Designing a nanobody against a helical face of glutathione S-transferase

The site on this rodent glutathione S-transferase poses a mixed chemical problem. Its helices expose aromatic and aliphatic side chains among charged ones, so a binder has to cover nonpolar surface while leaving nearby charges either paired or open to water.

Target sequence: MFDQVPMVEIDGMKLAQTRAILNYIATKYDLYGKDMKERALIDMYTEGILDLTEMIGQVVLCPPDQREAKTALAKDRTKNRYLPAFEKVLKSHGQDYLVGNRLTRVDIHLLELLLYVEELDASLLTPFPLLKAFKSRISSLPNVKKFLQPGSQRKPPLDAKQIEEARKIFKF

Starting nanobody: QVQLQESGGGLVQPGGSLRLSCAASGDIDDLLSMGWYRQSPGKQRELVATINSFGSTRHVYSVKGRFTISRENAKNAWYLQMNSLKPEDTGVYYCHAMDWLGEESWGQGTQVTVSS

Folding the sequences together gives this model.
Amino acid sequence: MFDQVPMVEIDGMKLAQTRAILNYIATKYDLYGKDMKERALIDMYTEGILDLTEMIGQVVLCPPDQREAKTALAKDRTKNRYLPAFEKVLKSHGQDYLVGNRLTRVDIHLLELLLYVEELDASLLTPFPLLKAFKSRISSLPNVKKFLQPGSQRKPPLDAKQIEEARKIFKF
Amino acid sequence: QVQLQESGGGLVQPGGSLRLSCAASGDIDDLLSMGWYRQSPGKQRELVATINSFGSTRHVYSVKGRFTISRENAKNAWYLQMNSLKPEDTGVYYCHAMDWLGEESWGQGTQVTVSS
Repeated sequence: MFDQVPMVEIDGMKLAQTRAILNYIATKYDLYGKDMKERALIDMYTEGILDLTEMIGQVVLCPPDQREAKTALAKDRTKNRYLPAFEKVLKSHGQDYLVGNRLTRVDIHLLELLLYVEELDASLLTPFPLLKAFKSRISSLPNVKKFLQPGSQRKPPLDAKQIEEARKIFKF
Repeated sequence: QVQLQESGGGLVQPGGSLRLSCAASGDIDDLLSMGWYRQSPGKQRELVATINSFGSTRHVYSVKGRFTISRENAKNAWYLQMNSLKPEDTGVYYCHAMDWLGEESWGQGTQVTVSS
């Protein structure tokens, strides 16, 4: 899988990794926040989003005898801490984006997290109508929609065989 | 804005310990980030440690392994346990918070003095 990370051509530039693609999009479309206060808020939200993303990734990559416990933990943290916090942020300002009433890179990170949460257990999103609307809204943006379309260069989530090969290659 | 009050500062010998407390006037579940900063004589205020609402902590390199930030939601408070104190740790320590919308609050400061 990782030896075959898709090359995505954006504005004639080839990019190797999903994170590199997201950073390129953020740089090209000025998604870093307008001032130091917004950038700090974006960074702090991103830290939380990536913590949960890593926890969900551990469910997929962990030894089978740990998977039930890690799944239960990931679902509990998703339902009772992370999603309620971001739902509250959207409710508190009533805007379409997390920070500054405009698209920033943290919206893209939250969308990615919500896609992983949906793959883990779609019912986790049911109590969070603002996050569901957010997911649909951000997914529909032209540049994001193009990246998410079927047949894009983005690879699907790893299956069990691909996960085992990744463990051997990267020794985790 | 939440009101913040520090306590626990004082005079201590090198190698000693102190525990700083920050009491918040509101529910700390409404805060995104809670932290401690310090200002040494003649220097700018600098970050010491943070704990976010997700439970993740960060400590600057100079205090890592000696200082530990923690929080207690039931008391609407967070703490800085300071062990193995050095004279260079002397300064005014401020608690700091940022809410979920990015609004910051600061305490008034508590003096920590580490001297022989």

All structures and binding effects here are computed, and confirming them would take experiments. Residues are numbered sequentially along each chain, without an antibody numbering scheme. Each candidate makes one edit to the baseline, the best binder so far.

In the starting model, binder L32, S33 and M98 gather around target M44, while binder F54 and W100 lie against neighbouring nonpolar surface. Binder D30, R58 and E103 form salt bridges with target K88, E47 and K37, respectively.

The first candidate changes W to F at position 100 in CDR3, where tryptophan rests against target Y45, A85 and V89 and makes a backbone hydrogen bond to Y45. Predicted affinity is compromised, and the baseline stays. The variant cannot be placed reliably on the target, but the smaller ring probably covers too little of this patch.

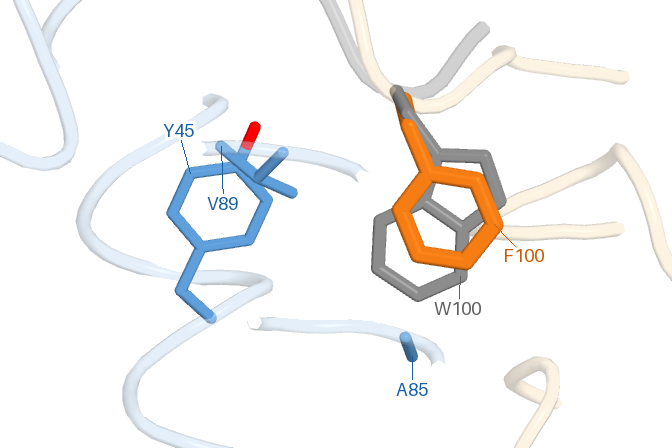
W to F at binder position 100, with the old side chain gray, the new one orange and target Y45, A85 and V89 blue. These views use one predicted model apiece and draw its polar contacts as dashes; the text goes by what most predictions agree on, which may be fewer bonds.

Next comes G to I at position 102, a CDR3 glycine that only grazes target K37 and L41. As long as this edit is included, the binder is expected to fall far below the baseline. No dependable binding arrangement emerges. A branched side chain may crowd the interface or distort the loop.

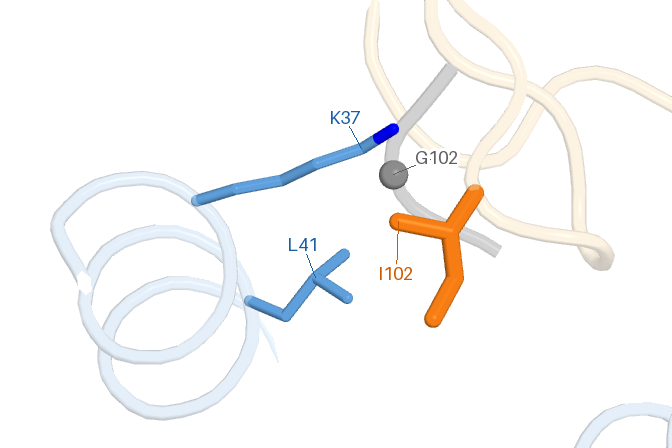
G to I at binder position 102, beside target K37 and L41.

Another candidate puts G to T at position 102, at the same light contact with target K37 and L41. Introducing threonine is predicted to lower binding sharply, and the binder's placement is again uncertain. A smaller, polar group is no remedy, though it shares isoleucine's branching near the backbone.

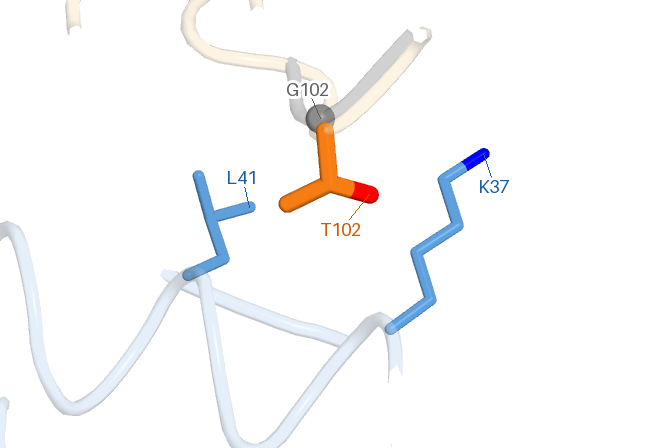
G to T at binder position 102, overlaid on the baseline pose near target K37 and L41.

In CDR2, F to S at position 54 replaces a ring lying against target G48, Y82 and F86. Put simply, the binder is predicted to stick less tightly. Its new contacts cannot be trusted, but serine presumably leaves bare the surface that the ring covers.

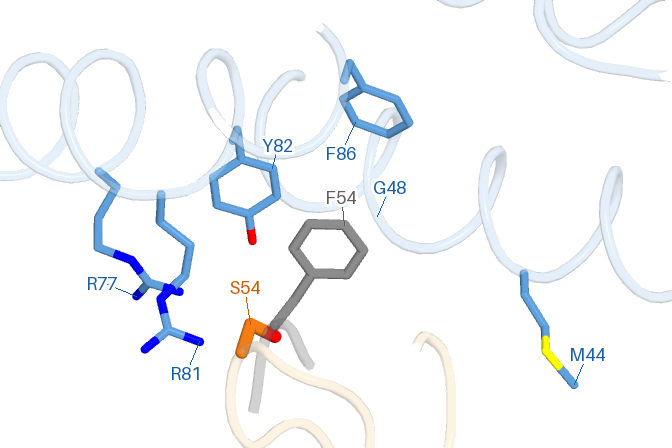
F to S at binder position 54, overlaid on the baseline pose near target G48, Y82 and F86.

E to G at position 103 edits the CDR3 glutamate paired with target K37. The variant comes out at about parity in predicted affinity, and the baseline is kept. Glycine only brushes K37, which suggests that the salt bridge adds little net benefit, as is common for charge pairs exposed to water.

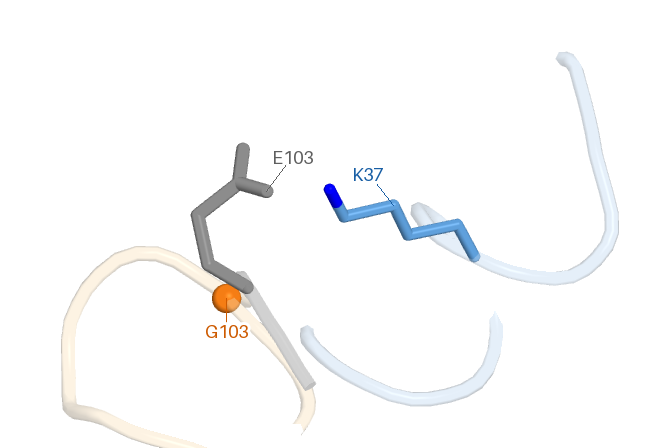
E to G at binder position 103, beside target K37.

S to K at position 56 replaces a CDR2 serine that hydrogen-bonds to target D51. Taken alone, this variant is expected to bind more tightly, and it becomes the baseline. Lysine forms a salt bridge with D51 and lies along target E47, so its reach and positive charge appear to suit this acidic stretch.

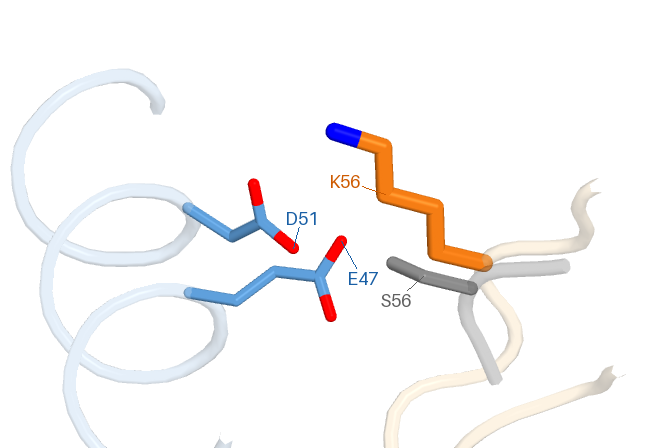
S to K at binder position 56, with target E47 and D51.

With binder K56 carried forward, L to F at position 101 alters a CDR3 residue resting on target S92. Computed affinity is compromised. Phenylalanine still rests on S92, so the contacts do not explain the loss.

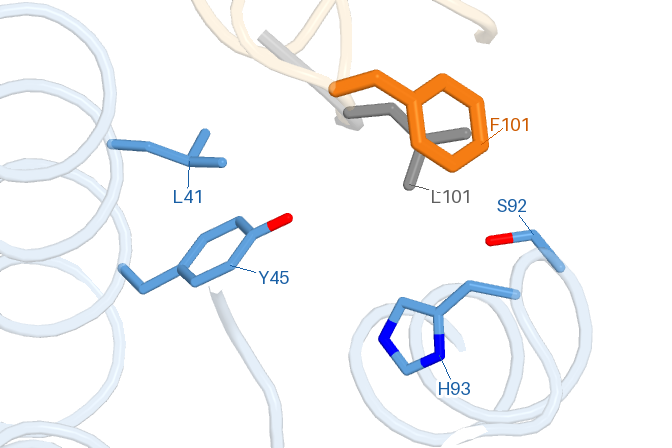
L to F at binder position 101, among target L41, Y45, S92 and H93.

G to P at position 102 replaces the glycine skirting target K37 and L41. With proline included, the binder is predicted to underperform the baseline by a wide margin. The model finds no convincing fit, possibly because proline's ring forbids a backbone shape that the loop needs.

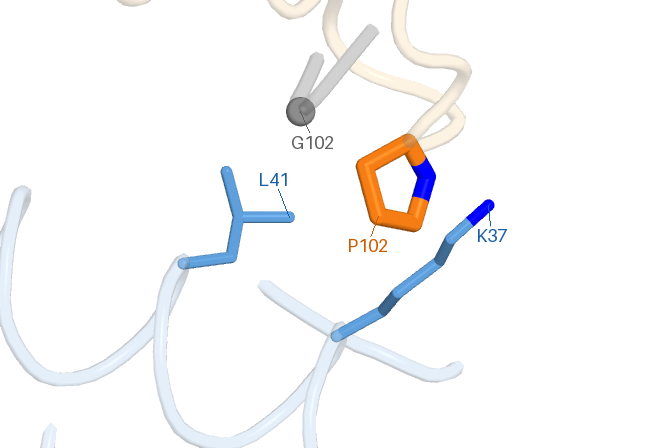
G to P at binder position 102, near target K37 and L41.

W to F at position 100 is now tried on the K56 baseline, where tryptophan contacts target Y45, A85, F86 and V89. Introducing the edit lowers modelled binding. Phenylalanine keeps the backbone hydrogen bond to Y45 and still meets A85 and V89, but loses the packing against Y45 and F86. This supports the idea that it takes the larger indole to span the patch.

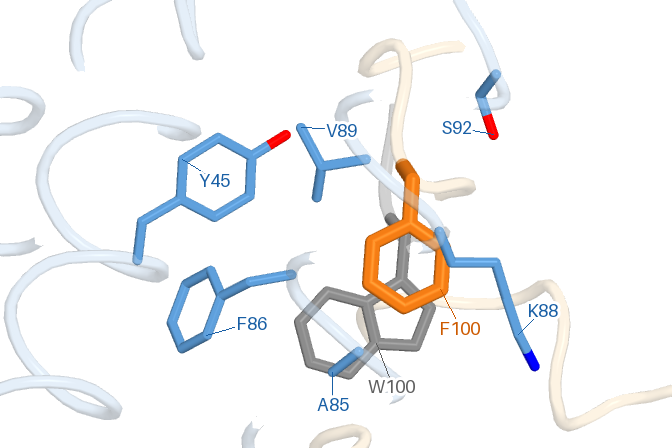
W to F at binder position 100, with target Y45, A85, F86 and V89.

G to F at position 102 puts an aromatic ring where glycine scarcely reaches target K37 and L41. On its own, this edit is expected to leave binding far weaker than the baseline's. No reliable complex results, and any benefit from nearby nonpolar surface seems outweighed by crowding or loop strain.

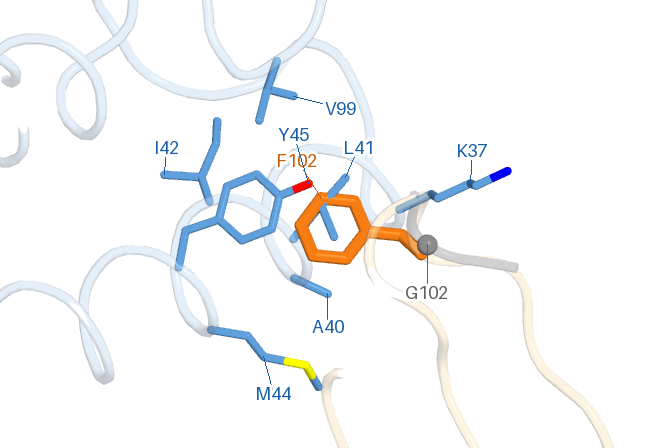
G to F at binder position 102, overlaid on the baseline pose near target K37, L41, M44 and Y45.

G to R at position 102 brings a long, positive side chain to the same glancing contact with target K37 and L41. Predicted affinity is severely compromised, with no trustworthy placement. Repulsion from K37 could contribute, but would not account for the uncharged replacements.

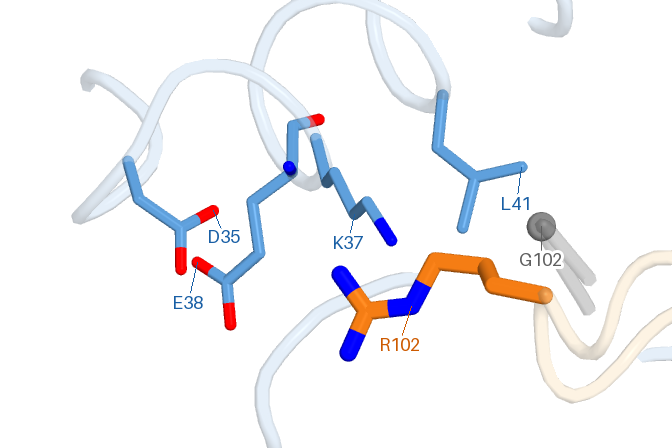
G to R at binder position 102, with target D35, K37, E38 and L41.

G to D at position 102 sets the opposite charge beside target K37 and L41. As long as aspartate is there, the binder is computed to trail far behind the baseline, and its position is unresolved. Since nonpolar, polar and charged replacements all fare badly, the likeliest cause is the loss of glycine's small size or backbone freedom.

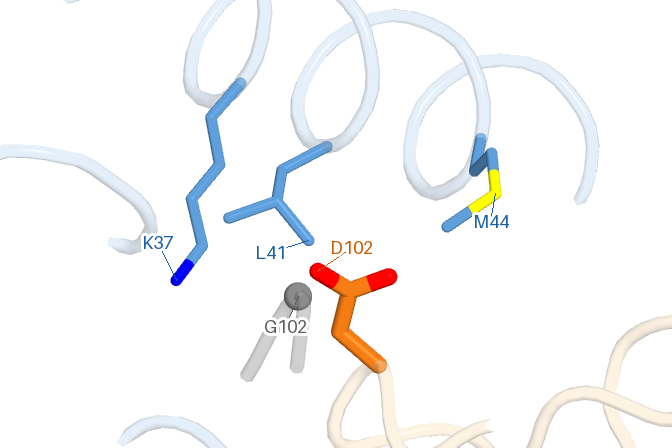
G to D at binder position 102, with target K37, L41 and M44.

D to V at position 99 changes a CDR3 aspartate in marginal contact with target L41. Introducing valine is predicted to reduce binding greatly. There is no credible bound structure, and so slight an original contact does not explain the drop. Aspartate may instead help shape the loop that presents binder W100.

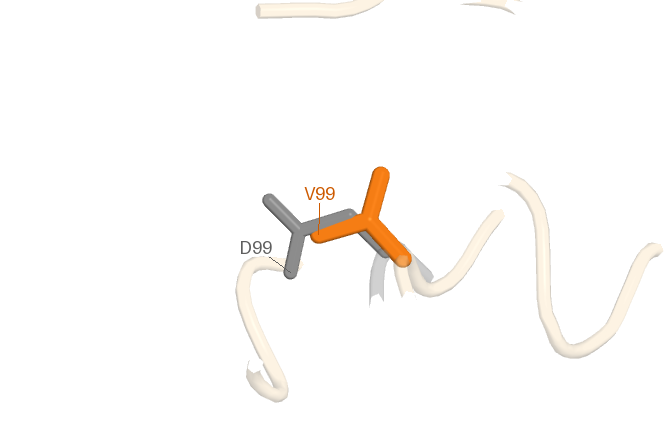
D to V at binder position 99, with no target residue near enough to draw.

S to W at position 53 enlarges a CDR2 residue that just reaches target R81. Put simply, the edit makes the binder stick more tightly in the prediction, and it joins K56 in the baseline. Tryptophan lies against target R81 and A85 and makes a backbone hydrogen bond to R81. Its broad ring probably buries surface that serine leaves open, and aromatic rings generally pair well with arginine.

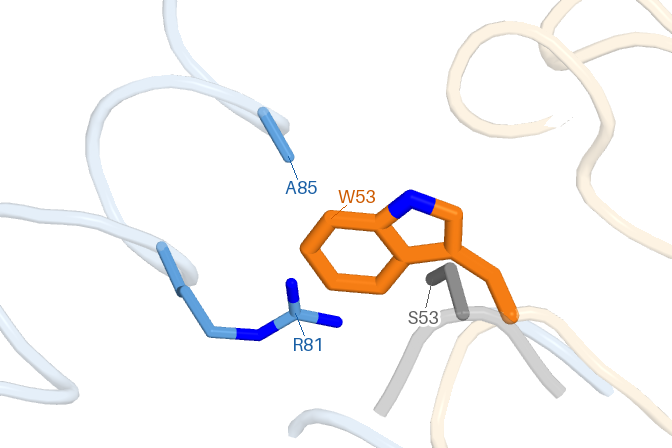
S to W at binder position 53, with target R81 and A85.

N to T at position 52 changes the adjacent asparagine, which hydrogen-bonds to target E47 in the starting model but hardly meets it in this baseline. The variant yields a predicted affinity gain and is carried forward. Threonine only skims target M44, and binder M98 loses its packing against that residue. These contacts do not explain the gain, which might come from a better-set CDR2 loop.

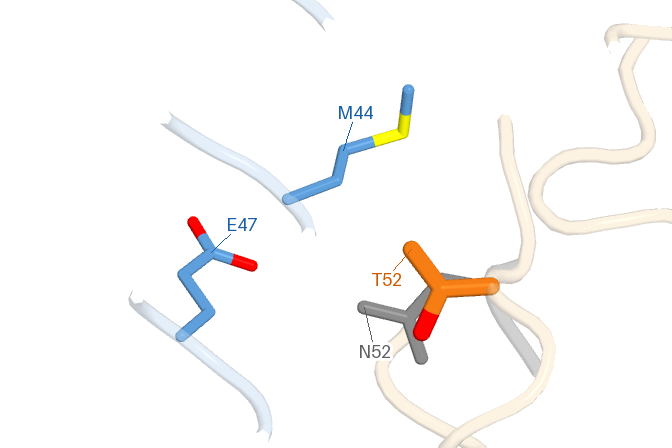
N to T at binder position 52, with target M44 and E47.

On the baseline carrying T52, W53 and K56, F to T at position 54 replaces the ring contacting target G48, Y82 and F86. Taken alone, this variant is expected to bind far less tightly. Threonine makes only faint contact with target E47, G48, D51, R81 and Y82. Binder T52 gains a hydrogen bond to target E47 and binder W53 settles against target Y82 and F86, while binder W100 loses its contact with F86. The rearrangement apparently cannot replace the ring, in keeping with the serine result.

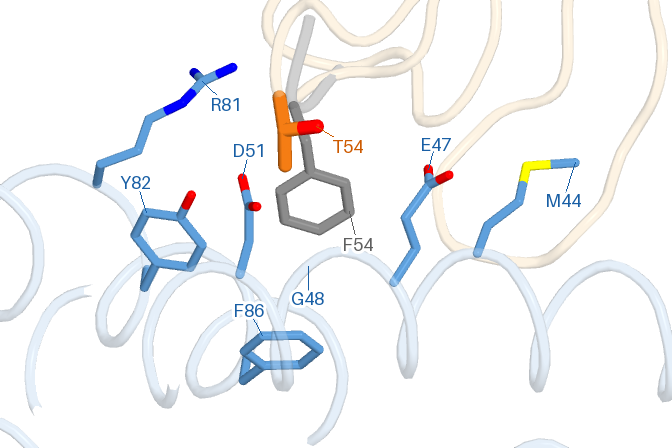
F to T at binder position 54, with target E47, G48, D51, R81, Y82 and F86.

In CDR1, S to R at position 33 lengthens a residue sitting against target M44. Modelled affinity is compromised. Arginine keeps that contact, so the cause is unclear, though a bulky charged group may be costly beside nonpolar methionine.

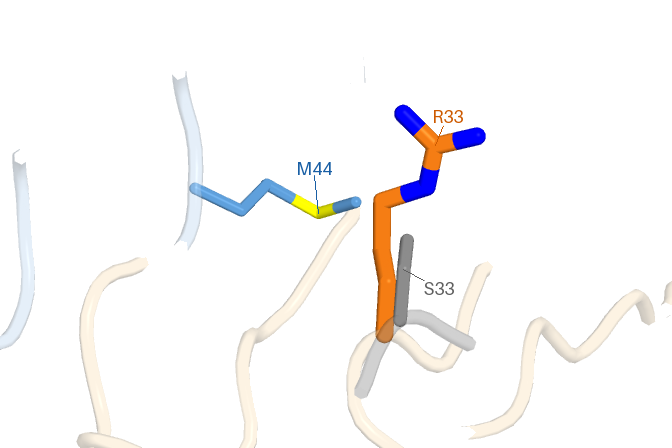
S to R at binder position 33, beside target M44.

D to E at position 30 extends the CDR1 acid paired with target K88. With this edit included, the binder is predicted to track the baseline closely, and aspartate is retained. Glutamate keeps the salt bridge, while binder W53 loses its backbone hydrogen bond to target R81. Either acid seems able to serve here.

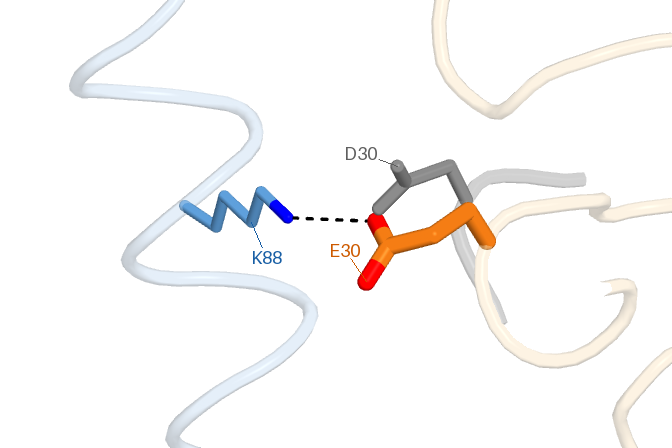
D to E at binder position 30, beside target K88.

The best design combines N to T at position 52, S to W at position 53 and S to K at position 56. It is predicted to bind far better than the starting nanobody, and its interface is modelled with confidence.

Final nanobody: QVQLQESGGGLVQPGGSLRLSCAASGDIDDLLSMGWYRQSPGKQRELVATITWFGKTRHVYSVKGRFTISRENAKNAWYLQMNSLKPEDTGVYYCHAMDWLGEESWGQGTQVTVSS

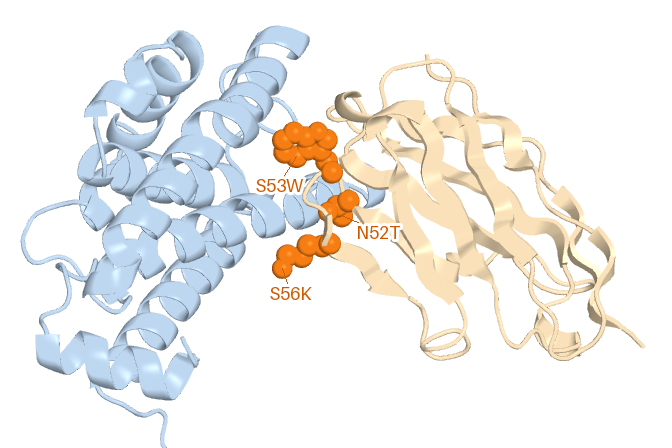
The whole final complex, with the target pale blue, the binder pale orange and side chains that differ from the start as orange spheres.

For this target, the predictions favor an aromatic core on the binder: W100 across target Y45, A85, F86 and V89, F54 against target G48, Y82 and F86, and W53 against target R81 and A85. They also favor threonine at binder position 52, for unclear reasons, and lysine at 56 near the target's acids, although its salt bridge to D51 is not among the final model's contacts. Other charge pairs look more forgiving, since binder position 30 accepts either acid and position 103 tolerates glycine.

The same predictions argue against shrinking the ring at binder position 100, putting a small polar residue at 54, or introducing phenylalanine at 101 or arginine at 33. They strongly favor keeping binder G102, and aspartate over valine at 99. Both residues hardly touch the target, yet may allow CDR3 to take the shape that this surface requires.